# A nanobody against a Trichuris BolA-like protein

The nanobody covers a surface of the Trichuris BolA-like protein where a helical face meets an exposed strand and the loop leading into it. Every structure here is modelled, and every effect on binding comes from calculation rather than experiment.

Target sequence: MTEVEVVRRKINDCLKPAFLEVIDQSDGCCGLKLKVTVVSELFKGKKLVDCHHMIYDALKDEMPSIHALSIISKTPEQWEKMSTAAT

Starting nanobody: QVQLVESGGGSVQPGESLRLSCQASGRGISIPDAAWYRQAPGKQRELVARIDSYGGTEYGDSAWGRFTISRDNTRNTVYLQMTSLNVEDTAVYYCNGIVLEPGEEAIYERYWGRGTQVTVSS

This is the structural model for those sequences.
């Protein structure tokens, strides 16, 4: 199982996302560089910083191998508004 | 550019105490995960202490019972309080940690400090 697949599984298990995108931006040098977009009902009513912390903490066992992690978090409602606003 | 900067090193006698500091500079505003490592001449770098985002701590065998890692979020600083120092504690001490740049897209990135020398001699 690849490290990206482990990250995806951990986020799925901990946050039950409606949408999850994990992009590997690593350059092959010095550990993982990942960008994650997580859409979850669990973010409802939470501050943005707290949502980012939930995702970070879901990956605590993987962080020693992660050089950089970029996080975007949205509720399903926020995610839907972004889609309809583009129309 | 973000850096981790260690300070507080120096020369002390056996039995004395020192407090090391590691502070994020630049655009980073917090250090959610941090660790202190040390490297004595001719030895491999070893873990001294680690602190996670919840304040949970882990200590290396050489540090257990004598050293305390802590974090001050108001100063974005991680500390290593060292007590009962002995000659075997002589080493360069390095801070390693994740630095958070908050925003709509949060960025967590791992950095090493340049190190601070601790010398224990009579």
């Amino acid at each position: 199982m690849t490290e990206v697949e482990v990250v995806r599984r951990k986020i799925n298990d901990c946050l039950k996302p409606a949408f999850l995108e994990v992009i590997d931006q690593s350059d092959g040098c010095c550990g993982l560089k990942l960008k994650v977009t997580v859409v979850s009902e669990l973010f409802k009513g939470k501050k943005l910083v707290d949502c980012h912390h939930m995702i970070y903490d879901a990956l605590k066992d993987e962080m020693p191998s992660i050089h950089a992690l970029s996080i975007i978090s949205k509720t399903p409602e926020q995610w839907e508004k972004m889609s309809t606003a583009a129309t | 550019q973000v850096q981790l900067v260690e300070s507080g090193g120096g020369s002390v006698q056996p039995g004395e105490s020192l407090r090391l500091s590691c502070q994020a500079s630049g655009r980073g505003i917090s250090i959610p995960d941090a660790a202190w490592y040390r490297q004595a001449p001719g030895k491999q770098r070893e873990l001294v202490a680690r602190i996670d985002s919840y304040g949970g701590t882990e200590y290396g065998d050489s540090a257990w019972g004598r050293f305390t890692i802590s974090r001050d979020n108001t100063r974005n600083t991680v500390y290593l309080q060292m007590t009962s120092l002995n000659v075997e504690d002589t080493a360069v001490y390095y801070c390693n940690g994740i630095v958070l740049e908050p925003g709509e897209e949060a960025i967590y990135e791992r950095y090493w400090g340049r190190g601070t020398q601790v010398t224990v001699s009579s």

Numbering is sequential along each chain, not by an antibody scheme. Mutations are always in the binder, and each variant is compared with the parent, the best design so far.

## Contacts along the helix and strand

Binder Ser53 hydrogen-bonds to target Asp57, while Tyr108 rests on target Tyr56 and Ile71 and pairs its backbone with Leu69. What does Ser53Leu + Tyr108Gln do?

Prediction: The effect is strongly negative, with no reliable pose. Losing the aromatic ring or the serine hydroxyl could be responsible. The starting design remains the parent.

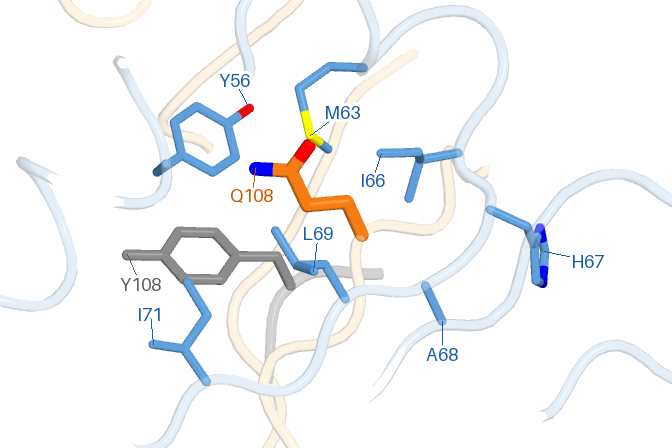
Tyr108Gln, laid onto the parent's pose near target Tyr56, Leu69 and Ile71, with the old side chain gray, the new one orange and target residues blue. Here and below, any dashes link polar atoms that lie close in one sampled model; the text follows the consensus of the predictions, so the two can differ.

Binder Glu104 forms a salt bridge with target Lys74, and Ala106 touches target His52 while pairing its backbone with Ile71. How does Glu104Ile + Ala106Asn fare?

Prediction: It is predicted to diminish binding greatly, and the complex cannot be modelled confidently. Isoleucine cannot form the salt bridge, and asparagine may crowd the strand.

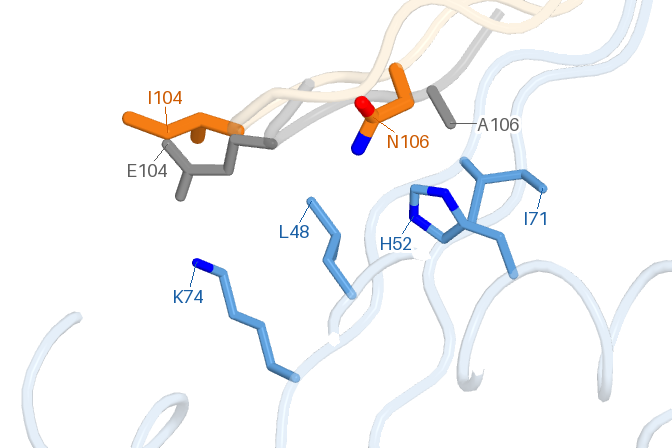
Glu104Ile + Ala106Asn beside target His52, Ile71 and Lys74.

What about Gly103Val + Glu105Ser? Gly103 grazes target Leu48 and His52; Glu105 pairs with target Lys35, hydrogen-bonds to Ser70 and lies against Ile72.

Prediction: The effect is very negative, leaving the placement uncertain. Valine may restrict a backbone that needs glycine, while serine gives up reach and charge.

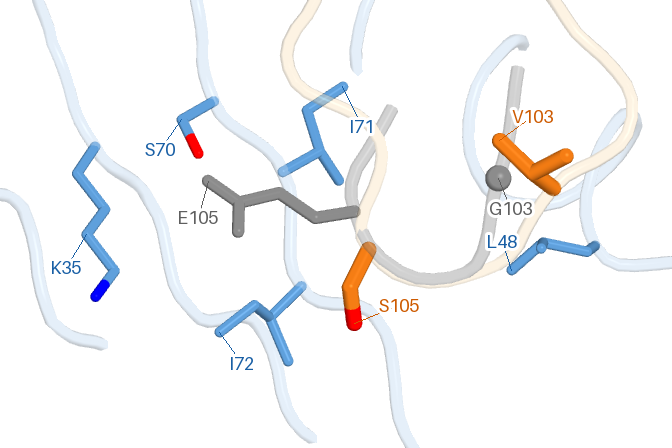
Gly103Val + Glu105Ser near target Lys35, Leu48, Ser70 and Ile72.

Binder Ile98 sits against target Met63, and Glu104 pairs with target Lys74. What follows from Ile98Leu + Glu104Lys?

Prediction: The pair should diminish binding sharply, and no dependable pose emerges. Placing a positive charge beside target Lys74 is the likelier cause, though the leucine is not tested alone.

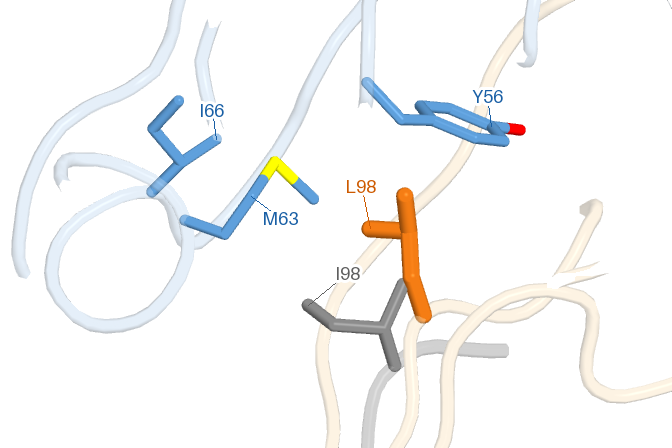
Ile98Leu near target Tyr56, Met63 and Ile66.

Binder Leu100 only brushes target His53, as Ile107 does target Leu69. What is the effect of Leu100Thr + Ile107Leu?

Prediction: It is strongly negative, with no trustworthy pose. Such faint contacts do not explain the result. The starting design is still the parent.

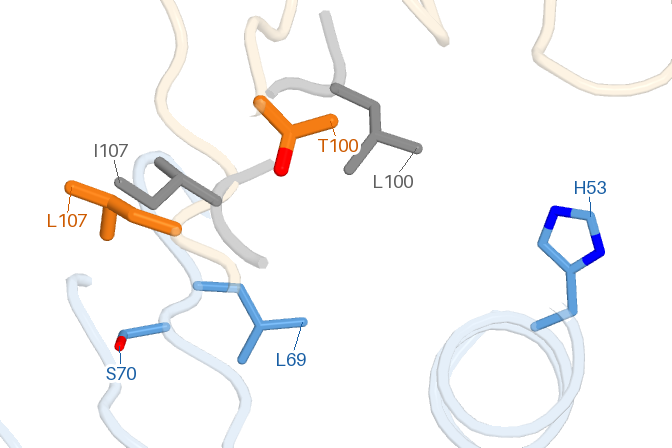
Leu100Thr + Ile107Leu beside target His53, Leu69 and Ser70.

## Around the target's histidines

Binder Pro32 leans on target Tyr56, and Leu100 skims target His53. How does Pro32Ile + Leu100Phe compare?

Prediction: This variant is predicted to boost binding and becomes the parent. Ile32 keeps the Tyr56 contact, while Phe100 lies against target Val49 and His53. Binder Tyr108 gains packing with target His52 and hydrogen bonds to the helix backbone, although Ile98 loses target Met63. The new ring plausibly covers the helix better, but the mutations share the credit.

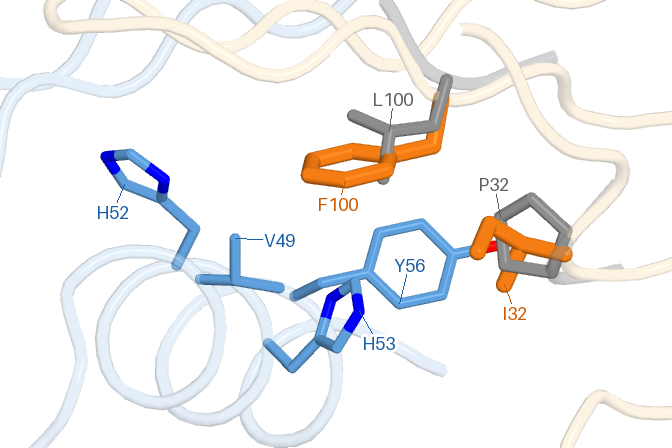
Pro32Ile + Leu100Phe against target Val49, His52, His53 and Tyr56.

Binder Pro102 lightly touches target Val49; Glu105 lies across target Ser70 and Ile72 and pairs with Lys35. What does Pro102Leu + Glu105Met bring?

Prediction: A large negative effect, so the parent stays. Leu102 merely grazes target Leu48 and His52. Met105 preserves the packing but not the salt bridge, and binder Glu104 also loses target Lys74. Removing proline may loosen the loop that positions these acids.

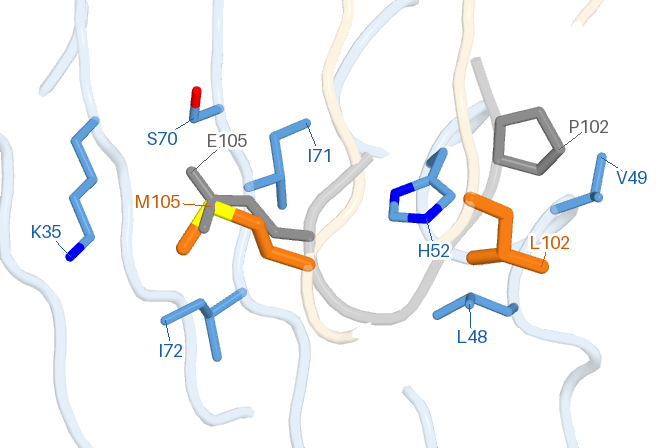
Pro102Leu + Glu105Met near target Lys35, Leu48, Val49, Ser70 and Ile72.

Binder Asp33 hydrogen-bonds to target Tyr56, and Glu109 bonds to target His67 while touching Ala68. What happens with Asp33Met + Glu109Phe?

Prediction: It is expected to diminish binding greatly and gives no credible pose. Both sites exchange hydrogen-bonding groups for hydrophobic ones, and either loss could matter. The parent is kept.

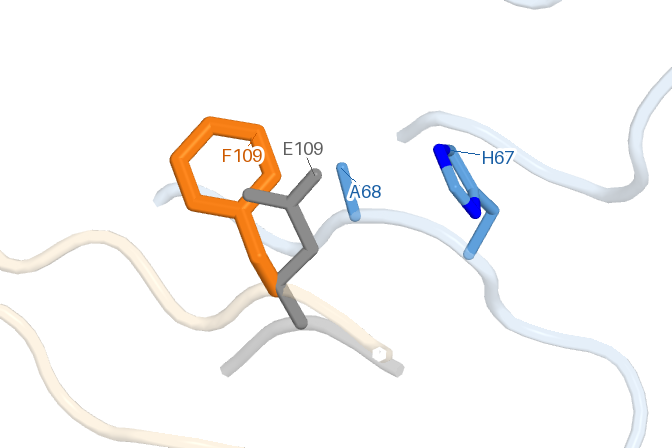
Glu109Phe beside target His67 and Ala68.

Binder Ile32 contacts target Tyr56. Tyr108 nestles among target His52, His53, Tyr56 and Ile71, hydrogen-bonding to both histidines. How does Ile32Glu + Tyr108Phe fare?

Prediction: The effect is positive, and both mutations carry forward. Glu32 hydrogen-bonds to target His53 and still touches Tyr56. Phe108 gives up the hydroxyl's bonds but retains the packing and the backbone pairing with target Leu69. The ring therefore seems to matter more than the hydroxyl, with Glu32 perhaps supplying the histidine's polar partner.

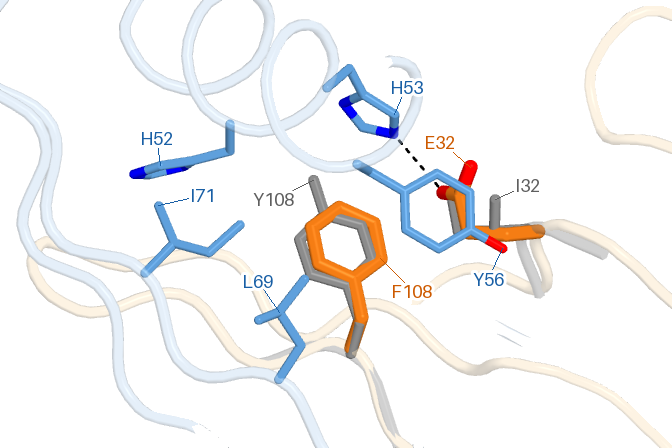
Ile32Glu + Tyr108Phe among target His52, His53, Tyr56 and Ile71.

## CDR3 at the strand edge

Binder Ala106 touches target His52 and pairs with the Ile71 backbone; Glu109 bonds to target His67 and contacts Ala68. What does Ala106Gly + Glu109Arg do?

Prediction: It should boost binding, and it becomes the parent. Gly106 keeps the backbone pairing, Arg109 only skims its neighbors, and binder Phe100 now reaches target His52. Removing the methyl group may make room for that ring, though arginine's contribution cannot be separated.

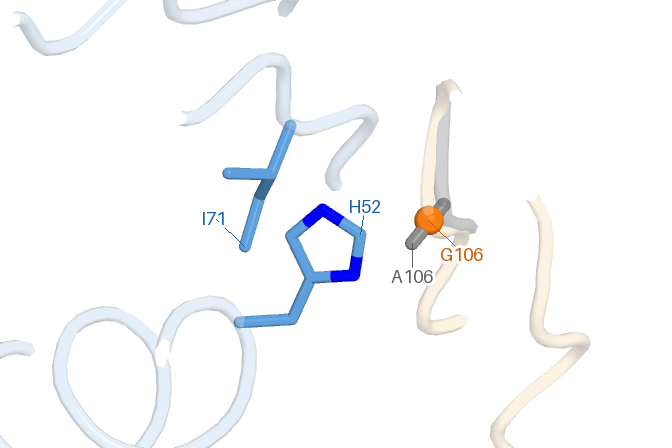
Ala106Gly beside target His52 and Ile71.

Binder Ile98 now rests on target Tyr56 and Met63, and Glu104 still pairs with target Lys74. What is the effect of Ile98Trp + Glu104Leu?

Prediction: Strongly negative, so neither mutation is kept. Trp98 additionally reaches target Ile66 and His67, but Leu104 makes only glancing contacts. The lost salt bridge may outweigh the extra packing, or tryptophan may fit poorly.

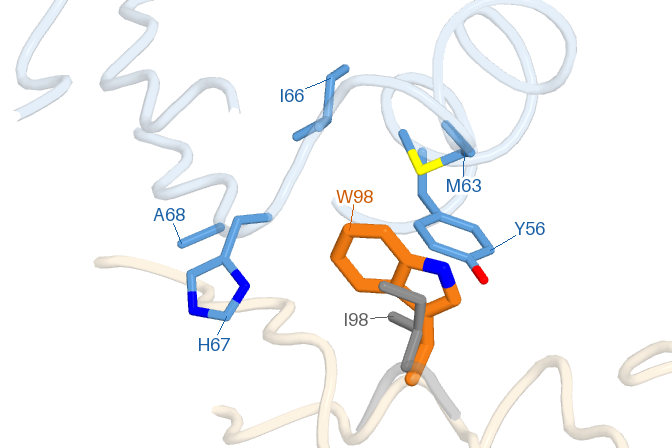
Ile98Trp among target Tyr56, Met63, Ile66 and His67.

## The helical face and the flanking loop

Binder Tyr54 touches and hydrogen-bonds to target Asp57, while Phe100 covers target Val49, His52 and His53. How does Tyr54Asp + Phe100Leu compare?

Prediction: It is predicted to diminish binding, and the parent stands. Asp54 finds a salt bridge with target Lys60, but Leu100 hardly reaches Val49 and His53. The new charge pair apparently cannot replace the aromatic contacts.

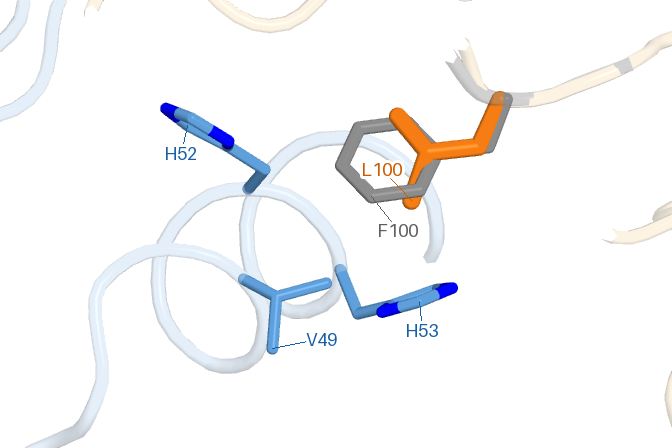
Phe100Leu beside target Val49, His52 and His53.

With binder Phe100 on that same patch and Gly103 grazing target Leu48 and His52, what comes of Phe100Met + Gly103Ala?

Prediction: The effect is very negative, and the variant is dropped. Met100 holds target Val49 and His53 but misses His52, which bonds instead to the binder's Gly106 backbone. Ala103 has no stable contact. Binder Glu104 loses target Lys74 and Glu105 loses its packing on Ser70, suggesting a shifted loop.

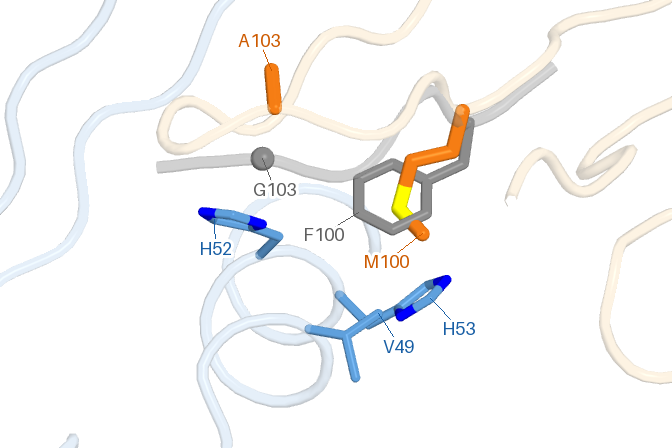
Phe100Met + Gly103Ala near target Val49, His52 and His53.

Binder Glu32 bonds to target His53 and touches Tyr56, and Gly103 lies near target Leu48 and His52. What about Glu32Gly + Gly103Leu?

Prediction: This should diminish binding substantially, leaving the parent in place. Gly32 loses the hydrogen bond and scarcely meets Tyr56, while Leu103 adds no firm contact. Binder Tyr54 also stops packing on target Asp57, and small gains elsewhere apparently do not compensate.

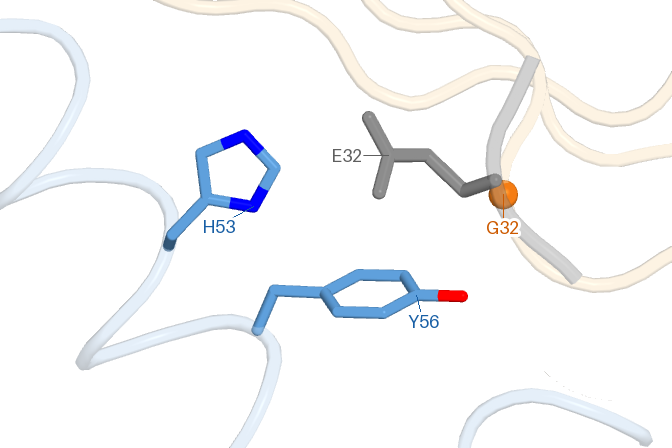
Glu32Gly beside target His53 and Tyr56.

Binder Arg110 hydrogen-bonds to the backbone of target Met63 and Ile66 and pairs with His67, while Glu32 contacts target His53 and Tyr56. How does Glu32Pro + Arg110His fare?

Prediction: The effect is strongly negative. Pro32 retains Tyr56 but cannot bond to His53. His110 keeps Ile66 and His67 and touches target Pro64, yet loses the Met63 bond, probably because it is shorter. Either lost bond could contribute.

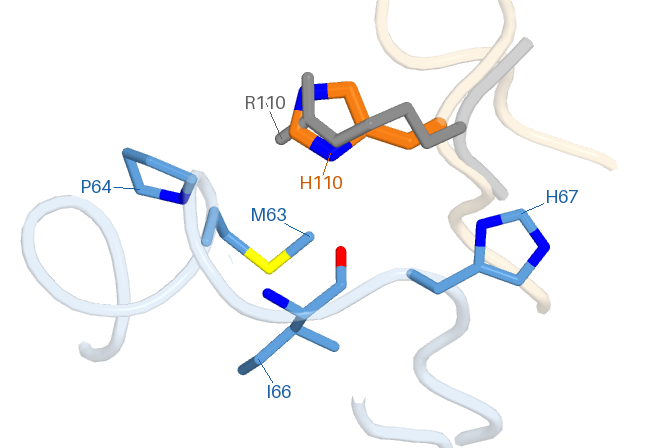
Arg110His beside target Met63, Pro64, Ile66 and His67.

Binder Gly103 brushes target Leu48 and His52, and Phe108 sits among target His52, His53, Tyr56 and Ile71. What does Gly103Ala + Phe108Val do?

Prediction: It is predicted to diminish binding greatly, with no convincing pose. Valine is probably too small to replace the ring, and alanine may disturb the loop. The parent is retained.

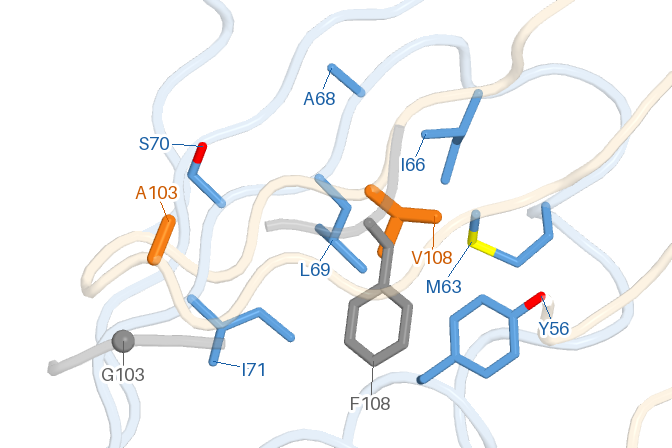
Gly103Ala + Phe108Val, laid onto the parent's pose near target Tyr56, Leu69 and Ile71.

## What the target asks of a binder

The best design carries Pro32Glu + Leu100Phe + Ala106Gly + Tyr108Phe + Glu109Arg. It has a confidently modelled interface and is predicted to bind far better than the start.

Final nanobody: QVQLVESGGGSVQPGESLRLSCQASGRGISIEDAAWYRQAPGKQRELVARIDSYGGTEYGDSAWGRFTISRDNTRNTVYLQMTSLNVEDTAVYYCNGIVFEPGEEGIFRRYWGRGTQVTVSS

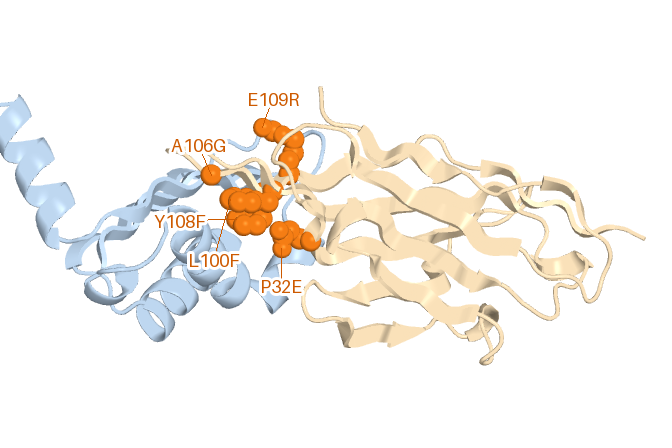
The final complex, with the target pale blue, the binder pale orange and side chains that differ from the start as orange spheres.

The predictions favor aromatic rings at binder positions 100 and 108, covering target Val49, His52, His53, Tyr56 and Ile71, with Ile98 against target Met63. They favor backbone pairing from binder positions 106, 108 and 110 to target Ile71, Leu69 and His67, with little or no side chain at 106 and arginine at 110. Around this core, binder Glu32, Asp33 and Tyr54 hydrogen-bond to target His53, Tyr56 and Asp57, respectively. Binder Glu104 pairs with target Lys74, and Glu105 lies over target Ser70 and Ile72.

The predictions disfavor shrinking the rings, replacing binder Gly103, and removing the acids at 104 or 105. Because every variant changes two residues, these preferences remain inferences rather than isolated effects.